# Design review of a nanobody against a bacterial DUF2188 domain-containing protein

Target, a bacterial DUF2188 domain-containing protein: MSKKDVHVVPHPEGWVVKREGADRASSVHDRKADALDAGRDLARKDEVELVIHGQDGKIHDSDSYGNDPHPPGDEKH

Starting nanobody, numbered sequentially along the chain: QVQLVESGGGLVQPGGSLRLSCVDSRSIFSISLKNWYRQAPGKERELVAALSPEGYIMYADSVKGRFTISRDNAKNTVYLQMRDLKPEDTAVYYCNLLDWNTLRPSPWGQGTQVTVSS

Predicted complex (target, then binder):
Amino acid sequence: MSKKDVHVVPHPEGWVVKREGADRASSVHDRKADALDAGRDLARKDEVELVIHGQDGKIHDSDSYGNDPHPPGDEKH
Amino acid sequence: QVQLVESGGGLVQPGGSLRLSCVDSRSIFSISLKNWYRQAPGKERELVAALSPEGYIMYADSVKGRFTISRDNAKNTVYLQMRDLKPEDTAVYYCNLLDWNTLRPSPWGQGTQVTVSS
């Protein structure tokens, strides 16, 4: 069983922060910046990805807070 | 492969009307966030109207009072009724449904061309 990623989605009521598979939104915000802040906090807390939907219908960005690999230059061998 | 089918576009004079249709027969239609977008030549795609599963609606400021989004769940169809069309409404119109449970958008269809010209 995997943890559920957090999405920030444009919606008629505002910018929705919602986990995949959840019945209800975690929060709803008038401003995208506020939704992004809330979404980052949840994704970091749950160690999952933050998936950001644009108003063009594309996923513009996603951040991983789970099993994030080390940057390539920092990996040990 | 799932495809949305948009239809109803055409060439109209300013002040005219068109009704666009979008059919998506997937079982998740009724619980999807239904979106209409448009893309004019040389511009980015923009959200025009959205209809939530619960019935909440939003419109872009540029189309408020002229466009109406609606749905028929029995026909798995979402509509965009466009009235008082203006040359700046000229674009390819796309629908896209977002499964509100999985939060995965549909693949994009081919769109339907709307041209407003005298």

All structures and effects on binding were computed, and none has been tested by experiment.

## Ser52Thr, Ile57Val and Leu98Tyr

In the starting binder, CDR2 residue Ser52 lay against target His11 and Pro12, while Ile57 only grazed Pro12. Leu98, in CDR3, rested on target His53. Changing all three was strongly disfavored by the calculation, and the starting design remained the parent sequence.

The variant could not be placed reliably on the target. A branched threonine or a bulky tyrosine may have crowded the interface, but their effects could not be separated.

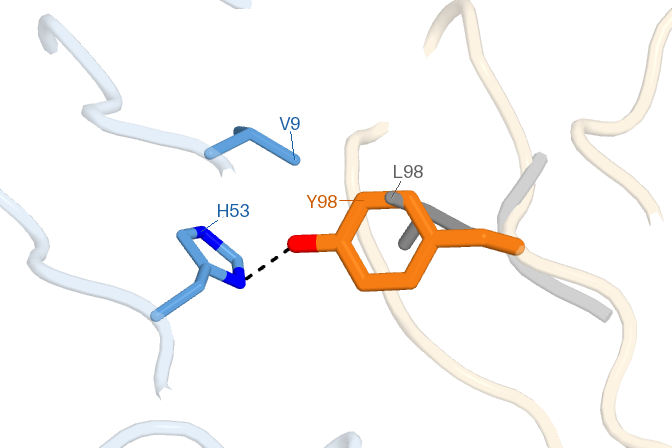
Leu98Tyr near target Val9 and His53, with the old side chain in gray, the new one in orange and target residues in blue. These views use one predicted model apiece and draw its polar contacts as dashes; the text follows the consensus of the predictions, so the two can differ.

## Tyr56Leu and Met58Arg

Both changes fell in the binder's CDR2, where Tyr56 contacted target Pro12 and Glu13, and Met58 contacted Pro12. Predicted binding improved, and this variant became the parent sequence.

Leu56 kept both of the tyrosine's partners. Arg58 still lay against target Pro12 and added a hydrogen bond to its backbone. Arginine can donate to a carbonyl oxygen where methionine cannot, which offered a plausible reason for the gain, although neither change was isolated here.

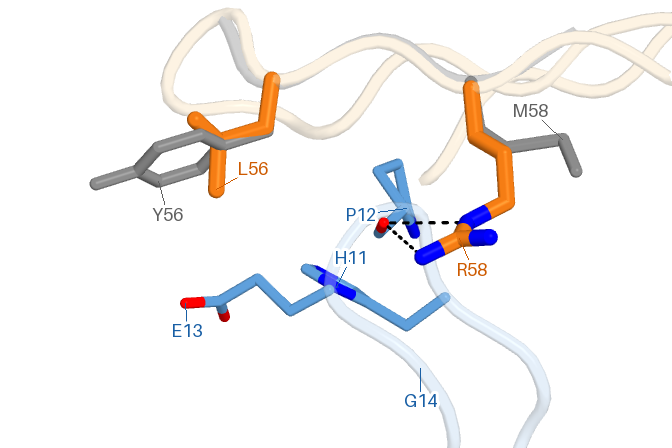
Tyr56Leu and Met58Arg beside target His11, Pro12, Glu13 and Gly14.

## Leu56Ser

Binder Leu56, which touched target Pro12 and Glu13, was replaced by a small polar serine. Predicted binding was essentially unchanged, and the parent sequence kept leucine.

Ser56 reached target Glu13 but no longer packed against Pro12, suggesting that hydrophobic contact from this position contributed little.

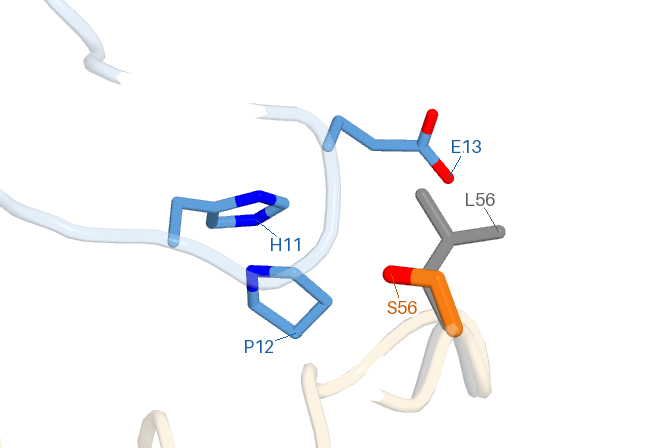
Leu56Ser with target His11, Pro12 and Glu13.

## Leu56Lys, Trp100Ile and Asn101Ile

This variant changed binder Leu56, beside target Pro12 and Glu13, and two CDR3 residues. Trp100 covered target Val9, His11, Val16 and Lys18, with a hydrogen bond from its backbone to Lys18. Asn101 shared a backbone-to-backbone hydrogen bond with target Gly21. The result was a poorer predicted binder and was set aside.

Lys56 preserved the leucine's contacts, and Ile101 kept the bond while packing against target Gly21. Ile100, however, only brushed target Lys18 and Ala22. Loss of the broad tryptophan surface was the likeliest cause, though it was not tested alone.

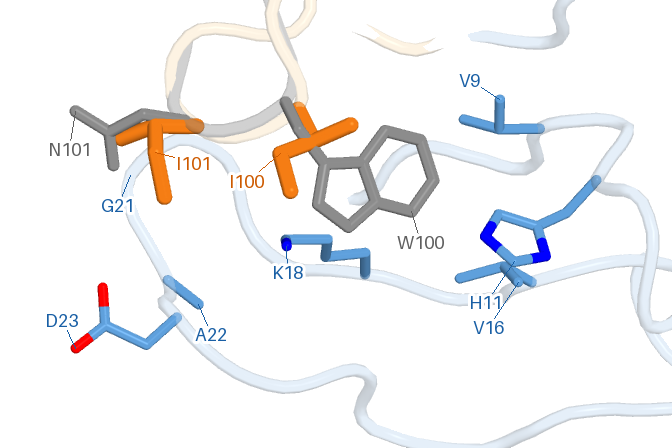
Trp100Ile and Asn101Ile among target Val9, His11, Val16, Lys18, Gly21 and Ala22.

## Leu103Phe

In the binder's CDR3, Leu103 sat against target His7 and Lys18. Phenylalanine there left predicted binding about the same, so the parent sequence stood.

The ring kept those partners and also reached target Val9, Glu20 and His53. There appeared to be room for it, but the wider contact brought no clear computed benefit.

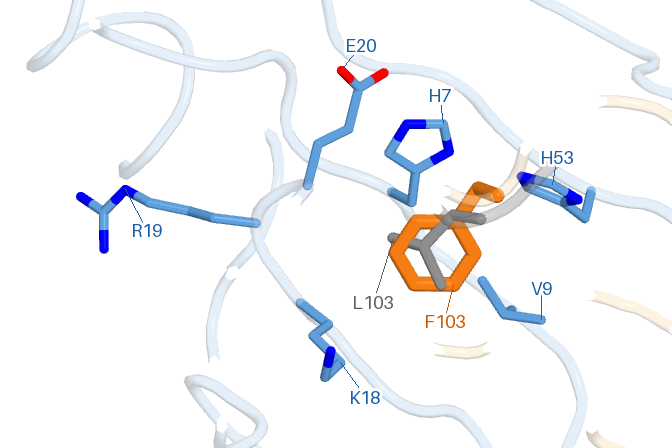
Leu103Phe with target His7, Val9, Lys18, Glu20 and His53.

## Phe29Val, Asn101Tyr and Leu103Phe

Binder Phe29, in CDR1, had no consistent contact with the target. Asn101 was bonded through its backbone to target Gly21, and Leu103 touched target His7 and Lys18. The calculation favored the combination, and all three changes entered the parent sequence.

Val29 likewise had no steady partner, Tyr101 kept the backbone bond, and Phe103 contacted target His7, Val9, Lys18 and Glu20. Binder Leu33 eased away from target Pro12. Since Leu103Phe alone had been neutral, the gain probably required at least one of the other changes, but the contacts did not explain it.

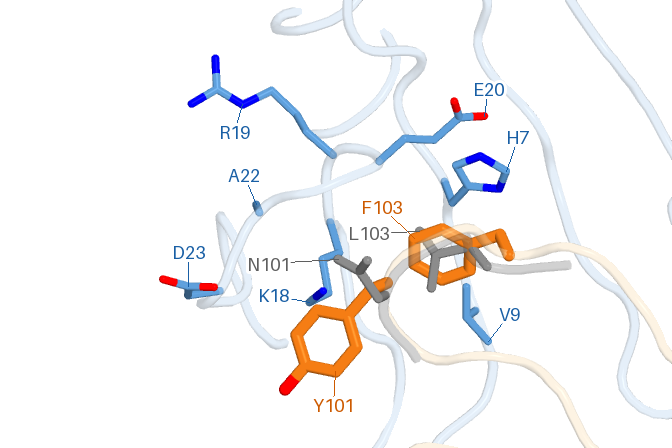
Leu103Phe and Asn101Tyr near target His7, Val9, Lys18, Glu20 and Ala22.

## Leu56Tyr and Ser106Ala

Binder Leu56, against target Pro12 and Glu13, reverted to tyrosine, while CDR3 residue Ser106, which lacked a steady target contact, became alanine. The calculation showed no clear preference, and neither change was kept.

Tyr56 touched the same residues, Ala106 gained no partner, and binder Tyr101 picked up target Ala22. Both changed positions seemed tolerant of these replacements.

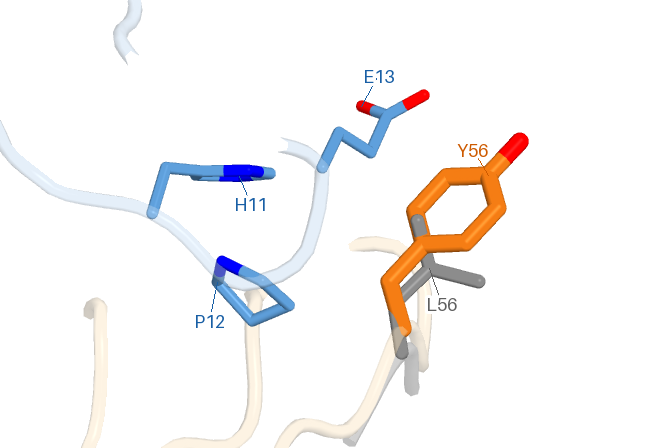
Leu56Tyr beside target His11, Pro12 and Glu13.

## Leu33Ile, Ile57Thr and Trp100Phe

In the parent sequence, CDR1 residue Leu33 skimmed the target from Val9 to Pro12, and Ile57 grazed Pro12. Trp100 lay across target Val9, His11, Val16 and Lys18. Predicted binding was sharply reduced, and the variant was dropped.

Ile33 packed against target His11, and Thr57 stayed marginal. Phe100 lost target Val9 but kept the other contacts, including the backbone bond. Elsewhere, binder Arg45 lost a hydrogen bond to the backbone of target Asp56, while binder Tyr37 gained one to target Gly57. The smaller ring or the branched Ile33 may have shifted the fit, but no single change could be blamed.

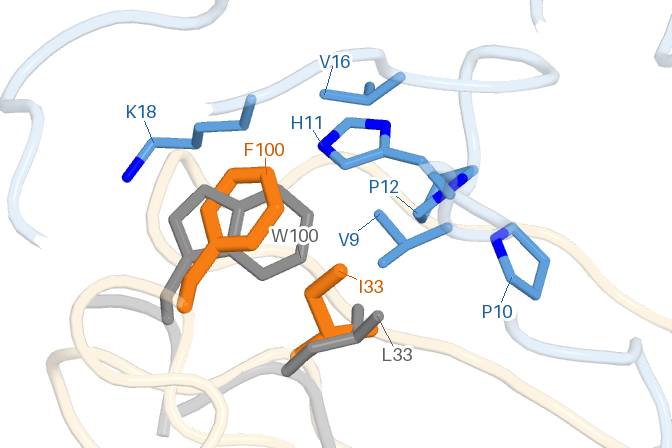
Trp100Phe and Leu33Ile with target Val9, Pro10, His11, Pro12, Val16 and Lys18.

## Leu56Tyr

Tyrosine replaced binder Leu56 at target Pro12 and Glu13, this time as the only change. Predicted binding held about level, and leucine stayed.

Tyr56 kept both contacts, while binder Leu33 gained target Pro12 and binder Tyr101 gained target Ala22. With leucine and tyrosine interchangeable in this background, the earlier gain from Tyr56Leu and Met58Arg more likely came from the arginine.

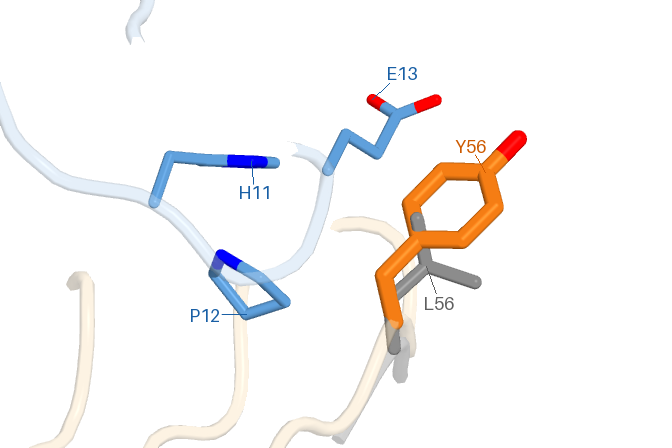
Leu56Tyr and the neighboring target residues His11, Pro12 and Glu13.

## Ser52Leu and Thr102Ile

Binder Ser52 sat against target His11 and Pro12, whereas Thr102, in CDR3, made only glancing contact with target Glu20. This variant was a much poorer predicted binder and was not carried forward.

Ile102 remained peripheral, but Leu52 had no steady contact, and binder Leu56 lost target Pro12 and Glu13. Binder Leu47 and Arg58 both gained contact with target His11. The rearrangement suggested that leucine did not fit the space serine had occupied.

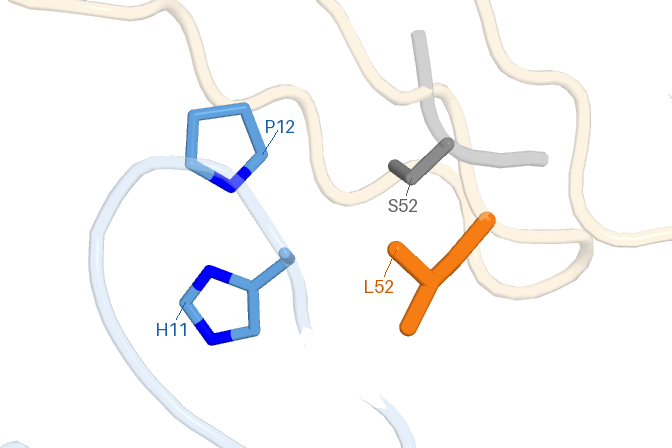
Ser52Leu next to target His11 and Pro12.

## Ala50Val, Leu56Val and Ile57Val

Valine replaced three binder CDR2 residues: Ala50, which rested on target Pro12; Leu56, which touched Pro12 and Glu13; and Ile57, which just reached Pro12. The calculation disfavored the variant, leaving the parent sequence in place.

Each valine kept its predecessor's partners, and binder Tyr101 gained target Ala22, so the contacts gave no clear explanation. Extra bulk at binder position 50 was one possibility.

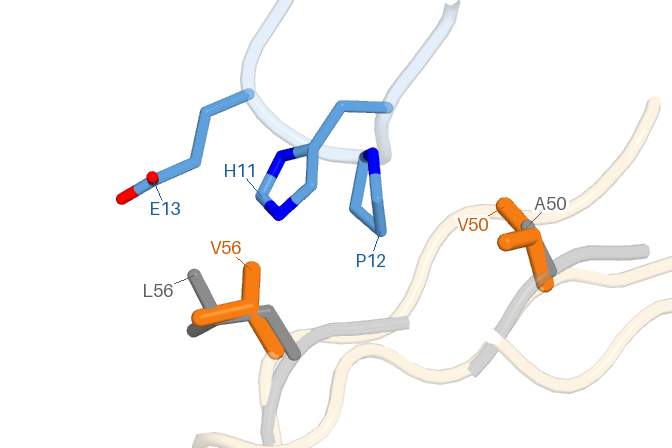
Leu56Val and Ala50Val around target His11, Pro12 and Glu13.

## Phe103Trp

Binder Phe103, in contact with target His7, Val9, Lys18 and Glu20, was enlarged to tryptophan. Predicted binding fell steeply, and phenylalanine was retained.

No dependable bound arrangement emerged. Because leucine and phenylalanine had both been accommodated, the fused rings of tryptophan probably exceeded the available space.

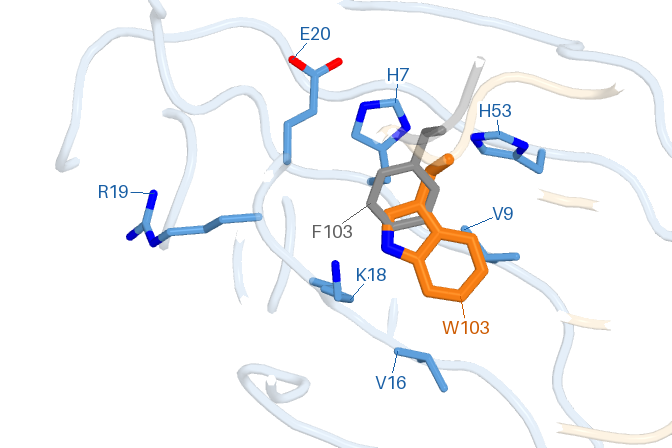
Phe103Trp among target His7, Val9, Val16, Lys18, Glu20 and His53.

## Ala50Leu, Leu56Trp and Arg58Lys

Binder Ala50, Leu56 and Arg58 all lay against target Pro12, with Leu56 also touching Glu13. Their joint replacement was strongly disfavored by the calculation and was discarded.

All three new side chains still met target Pro12. Leu50 added target His11, Trp56 lost target Glu13, and binder Tyr101 gained target Ala22 and Asp23. Crowding around the proline, loss of arginine's hydrogen-bonding group, or both could have been responsible.

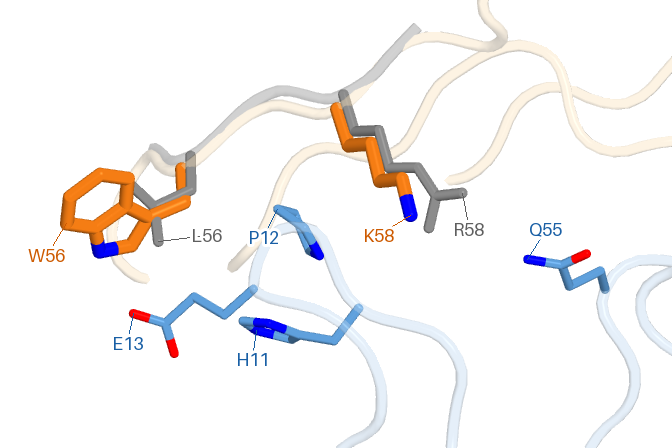
Arg58Lys and Leu56Trp with target His11, Pro12, Glu13 and Gln55.

## Pro53Asp

Binder Pro53, a CDR2 residue without a consistent target contact, was changed to aspartate. The variant was a better predicted binder and became the parent sequence.

Asp53 made no steady contact either, although binder Leu33 now settled against target His11. Direct contacts did not account for the gain. Releasing proline's backbone constraint may have let the neighboring loops sit more comfortably.

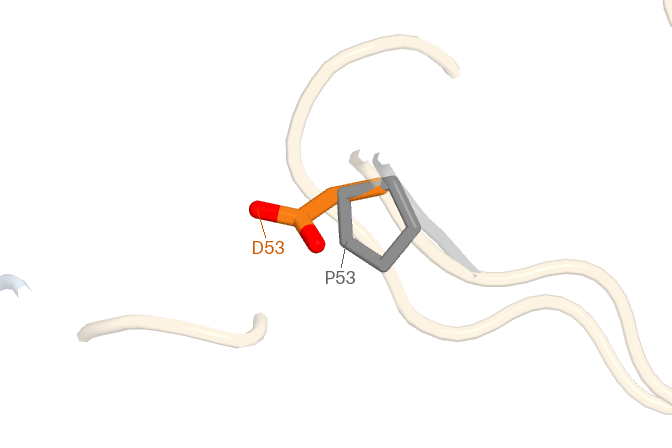
Pro53Asp, with no target residue close enough to be drawn.

## Leu33Glu

Glutamate replaced binder Leu33, which leaned on target His11. Predicted binding was greatly reduced, so the parent sequence kept leucine.

The modeled complex was too uncertain to assign new contacts. A likely reason was the cost of partly burying a charged group where a hydrophobic side chain had met the target.

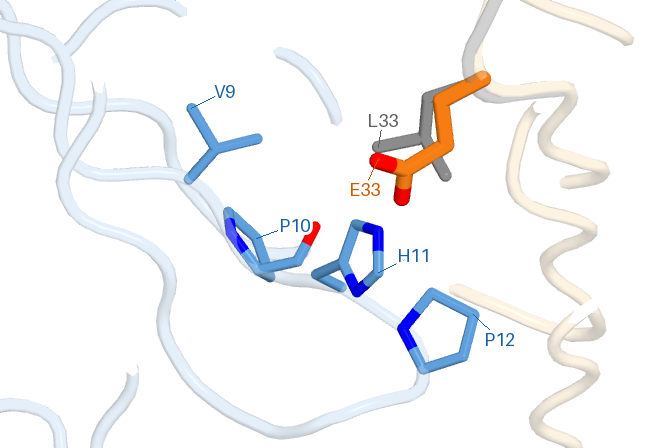
Leu33Glu laid onto the earlier design's pose, near target Val9, Pro10, His11 and Pro12.

## Leu56Trp, Arg58Tyr and Thr102His

Binder Leu56 contacted target Pro12 and Glu13, Arg58 lay against Pro12 and hydrogen-bonded to its backbone, and Thr102 brushed target Glu20. The three changes gave a far poorer predicted binder, and none was kept.

Trp56 and His102 preserved the earlier contacts, whereas Tyr58 touched target Pro12 without the hydrogen bond. Binder Glu44 also came close to the like-charged target Asp56. The lost bond, this repulsion or the bulk of Trp56 may each have contributed.

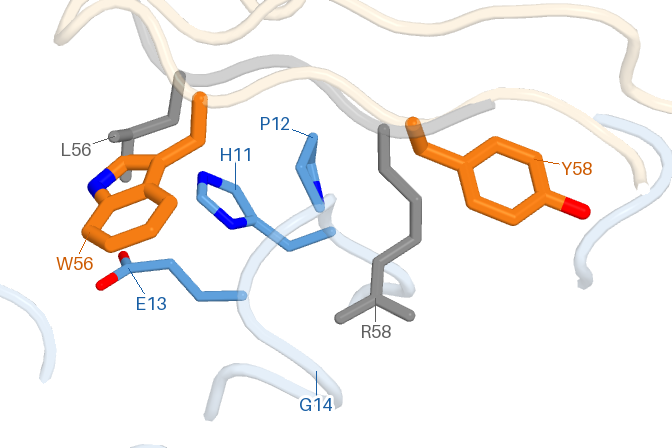
Leu56Trp and Arg58Tyr beside target His11, Pro12, Glu13 and Gly14.

## Ala50Leu and Arg58Gln

Binder Ala50 and Arg58 both touched target Pro12, and the arginine also bonded to its backbone. The calculation strongly disfavored this pair of changes, and the parent sequence stood.

The variant had no reliable placement on the target. Leucine may have crowded the proline, and glutamine may have been too short to replace arginine. Both ideas agreed with earlier variants, but neither was isolated.

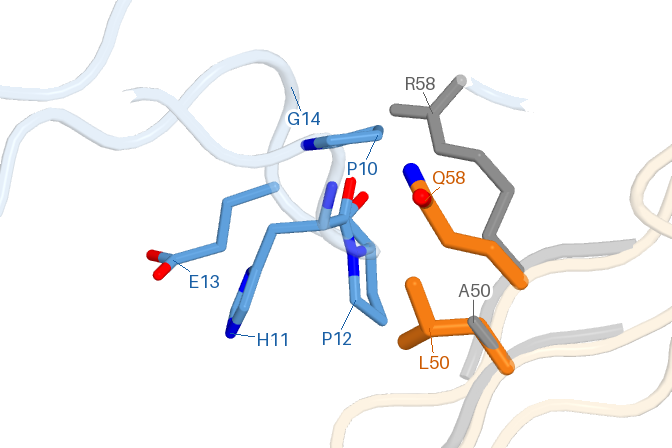
Arg58Gln and Ala50Leu laid onto the earlier design's pose, along target Pro10 to Gly14.

## Tyr101Ala

Binder Tyr101, whose backbone was hydrogen-bonded to that of target Gly21, was trimmed to alanine. Predicted binding was much reduced, and tyrosine stayed.

Ala101 kept the bond and binder Phe103 gained target Val9, so the contacts left the loss unexplained. The side chain nevertheless mattered, perhaps by supporting the shape of CDR3 or through the intermittent contact with target Ala22 seen in other variants.

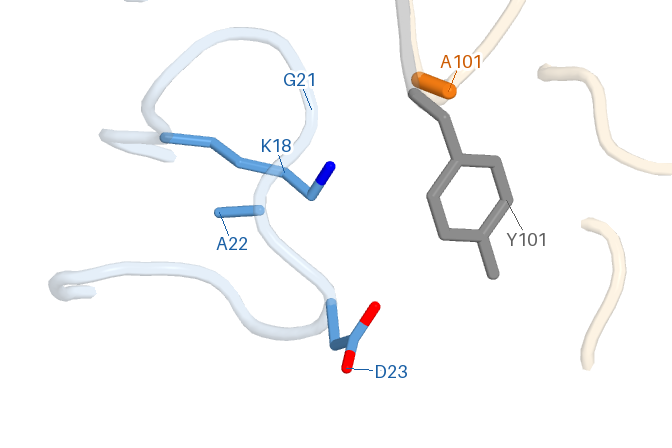
Tyr101Ala near target Lys18, Gly21, Ala22 and Asp23.

## Phe29Val, Pro53Asp, Tyr56Leu, Met58Arg, Asn101Tyr and Leu103Phe together

The best design overall was the parent sequence established by Pro53Asp. With these six changes it was a far better predicted binder than the starting nanobody, and its interface was modeled with confidence.

Final sequence: QVQLVESGGGLVQPGGSLRLSCVDSRSIVSISLKNWYRQAPGKERELVAALSDEGLIRYADSVKGRFTISRDNAKNTVYLQMRDLKPEDTAVYYCNLLDWYTFRPSPWGQGTQVTVSS

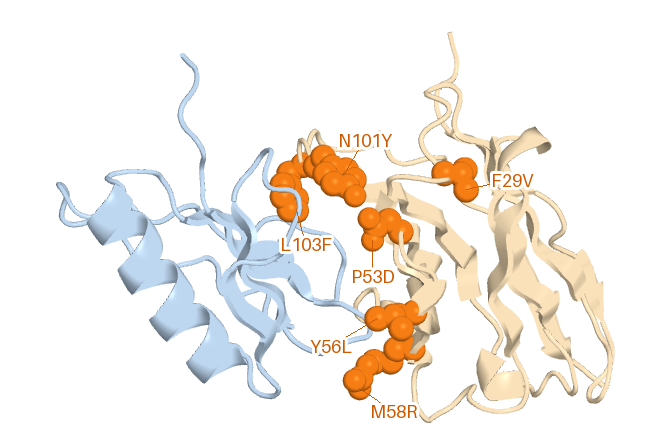
The whole final complex, with the target in pale blue, the binder in pale orange and side chains that differ from the start as orange spheres.

The predictions favored a close fit around the target loop at His11, Pro12 and Glu13. On the binder, that meant small residues at Ala50 and Ser52, a hydrophobic Leu33, and Arg58 within hydrogen-bonding reach of the target Pro12 backbone. The evidence for positions 50, 52 and 58 came only from combined changes. Binder position 56 accepted leucine, serine or tyrosine, and position 53 did better with aspartate than proline despite having no steady contact.

In CDR3, the predictions favored a broad aromatic Trp100 across target Val9, His11, Val16 and Lys18, tyrosine at position 101, and a mid-sized hydrophobic residue such as phenylalanine or leucine at position 103. Binder Leu98 remained against target His53. Framework residues Tyr37, Arg45, Leu47 and Trp108 held the target loop from Gln55 to Gly57, but were never varied.

The changes to avoid on the strongest predicted evidence were glutamate at binder position 33, alanine at 101 and tryptophan at 103, each costly on its own. The combined variants also argued against enlarging positions 50 or 52, replacing Arg58, or shrinking Trp100.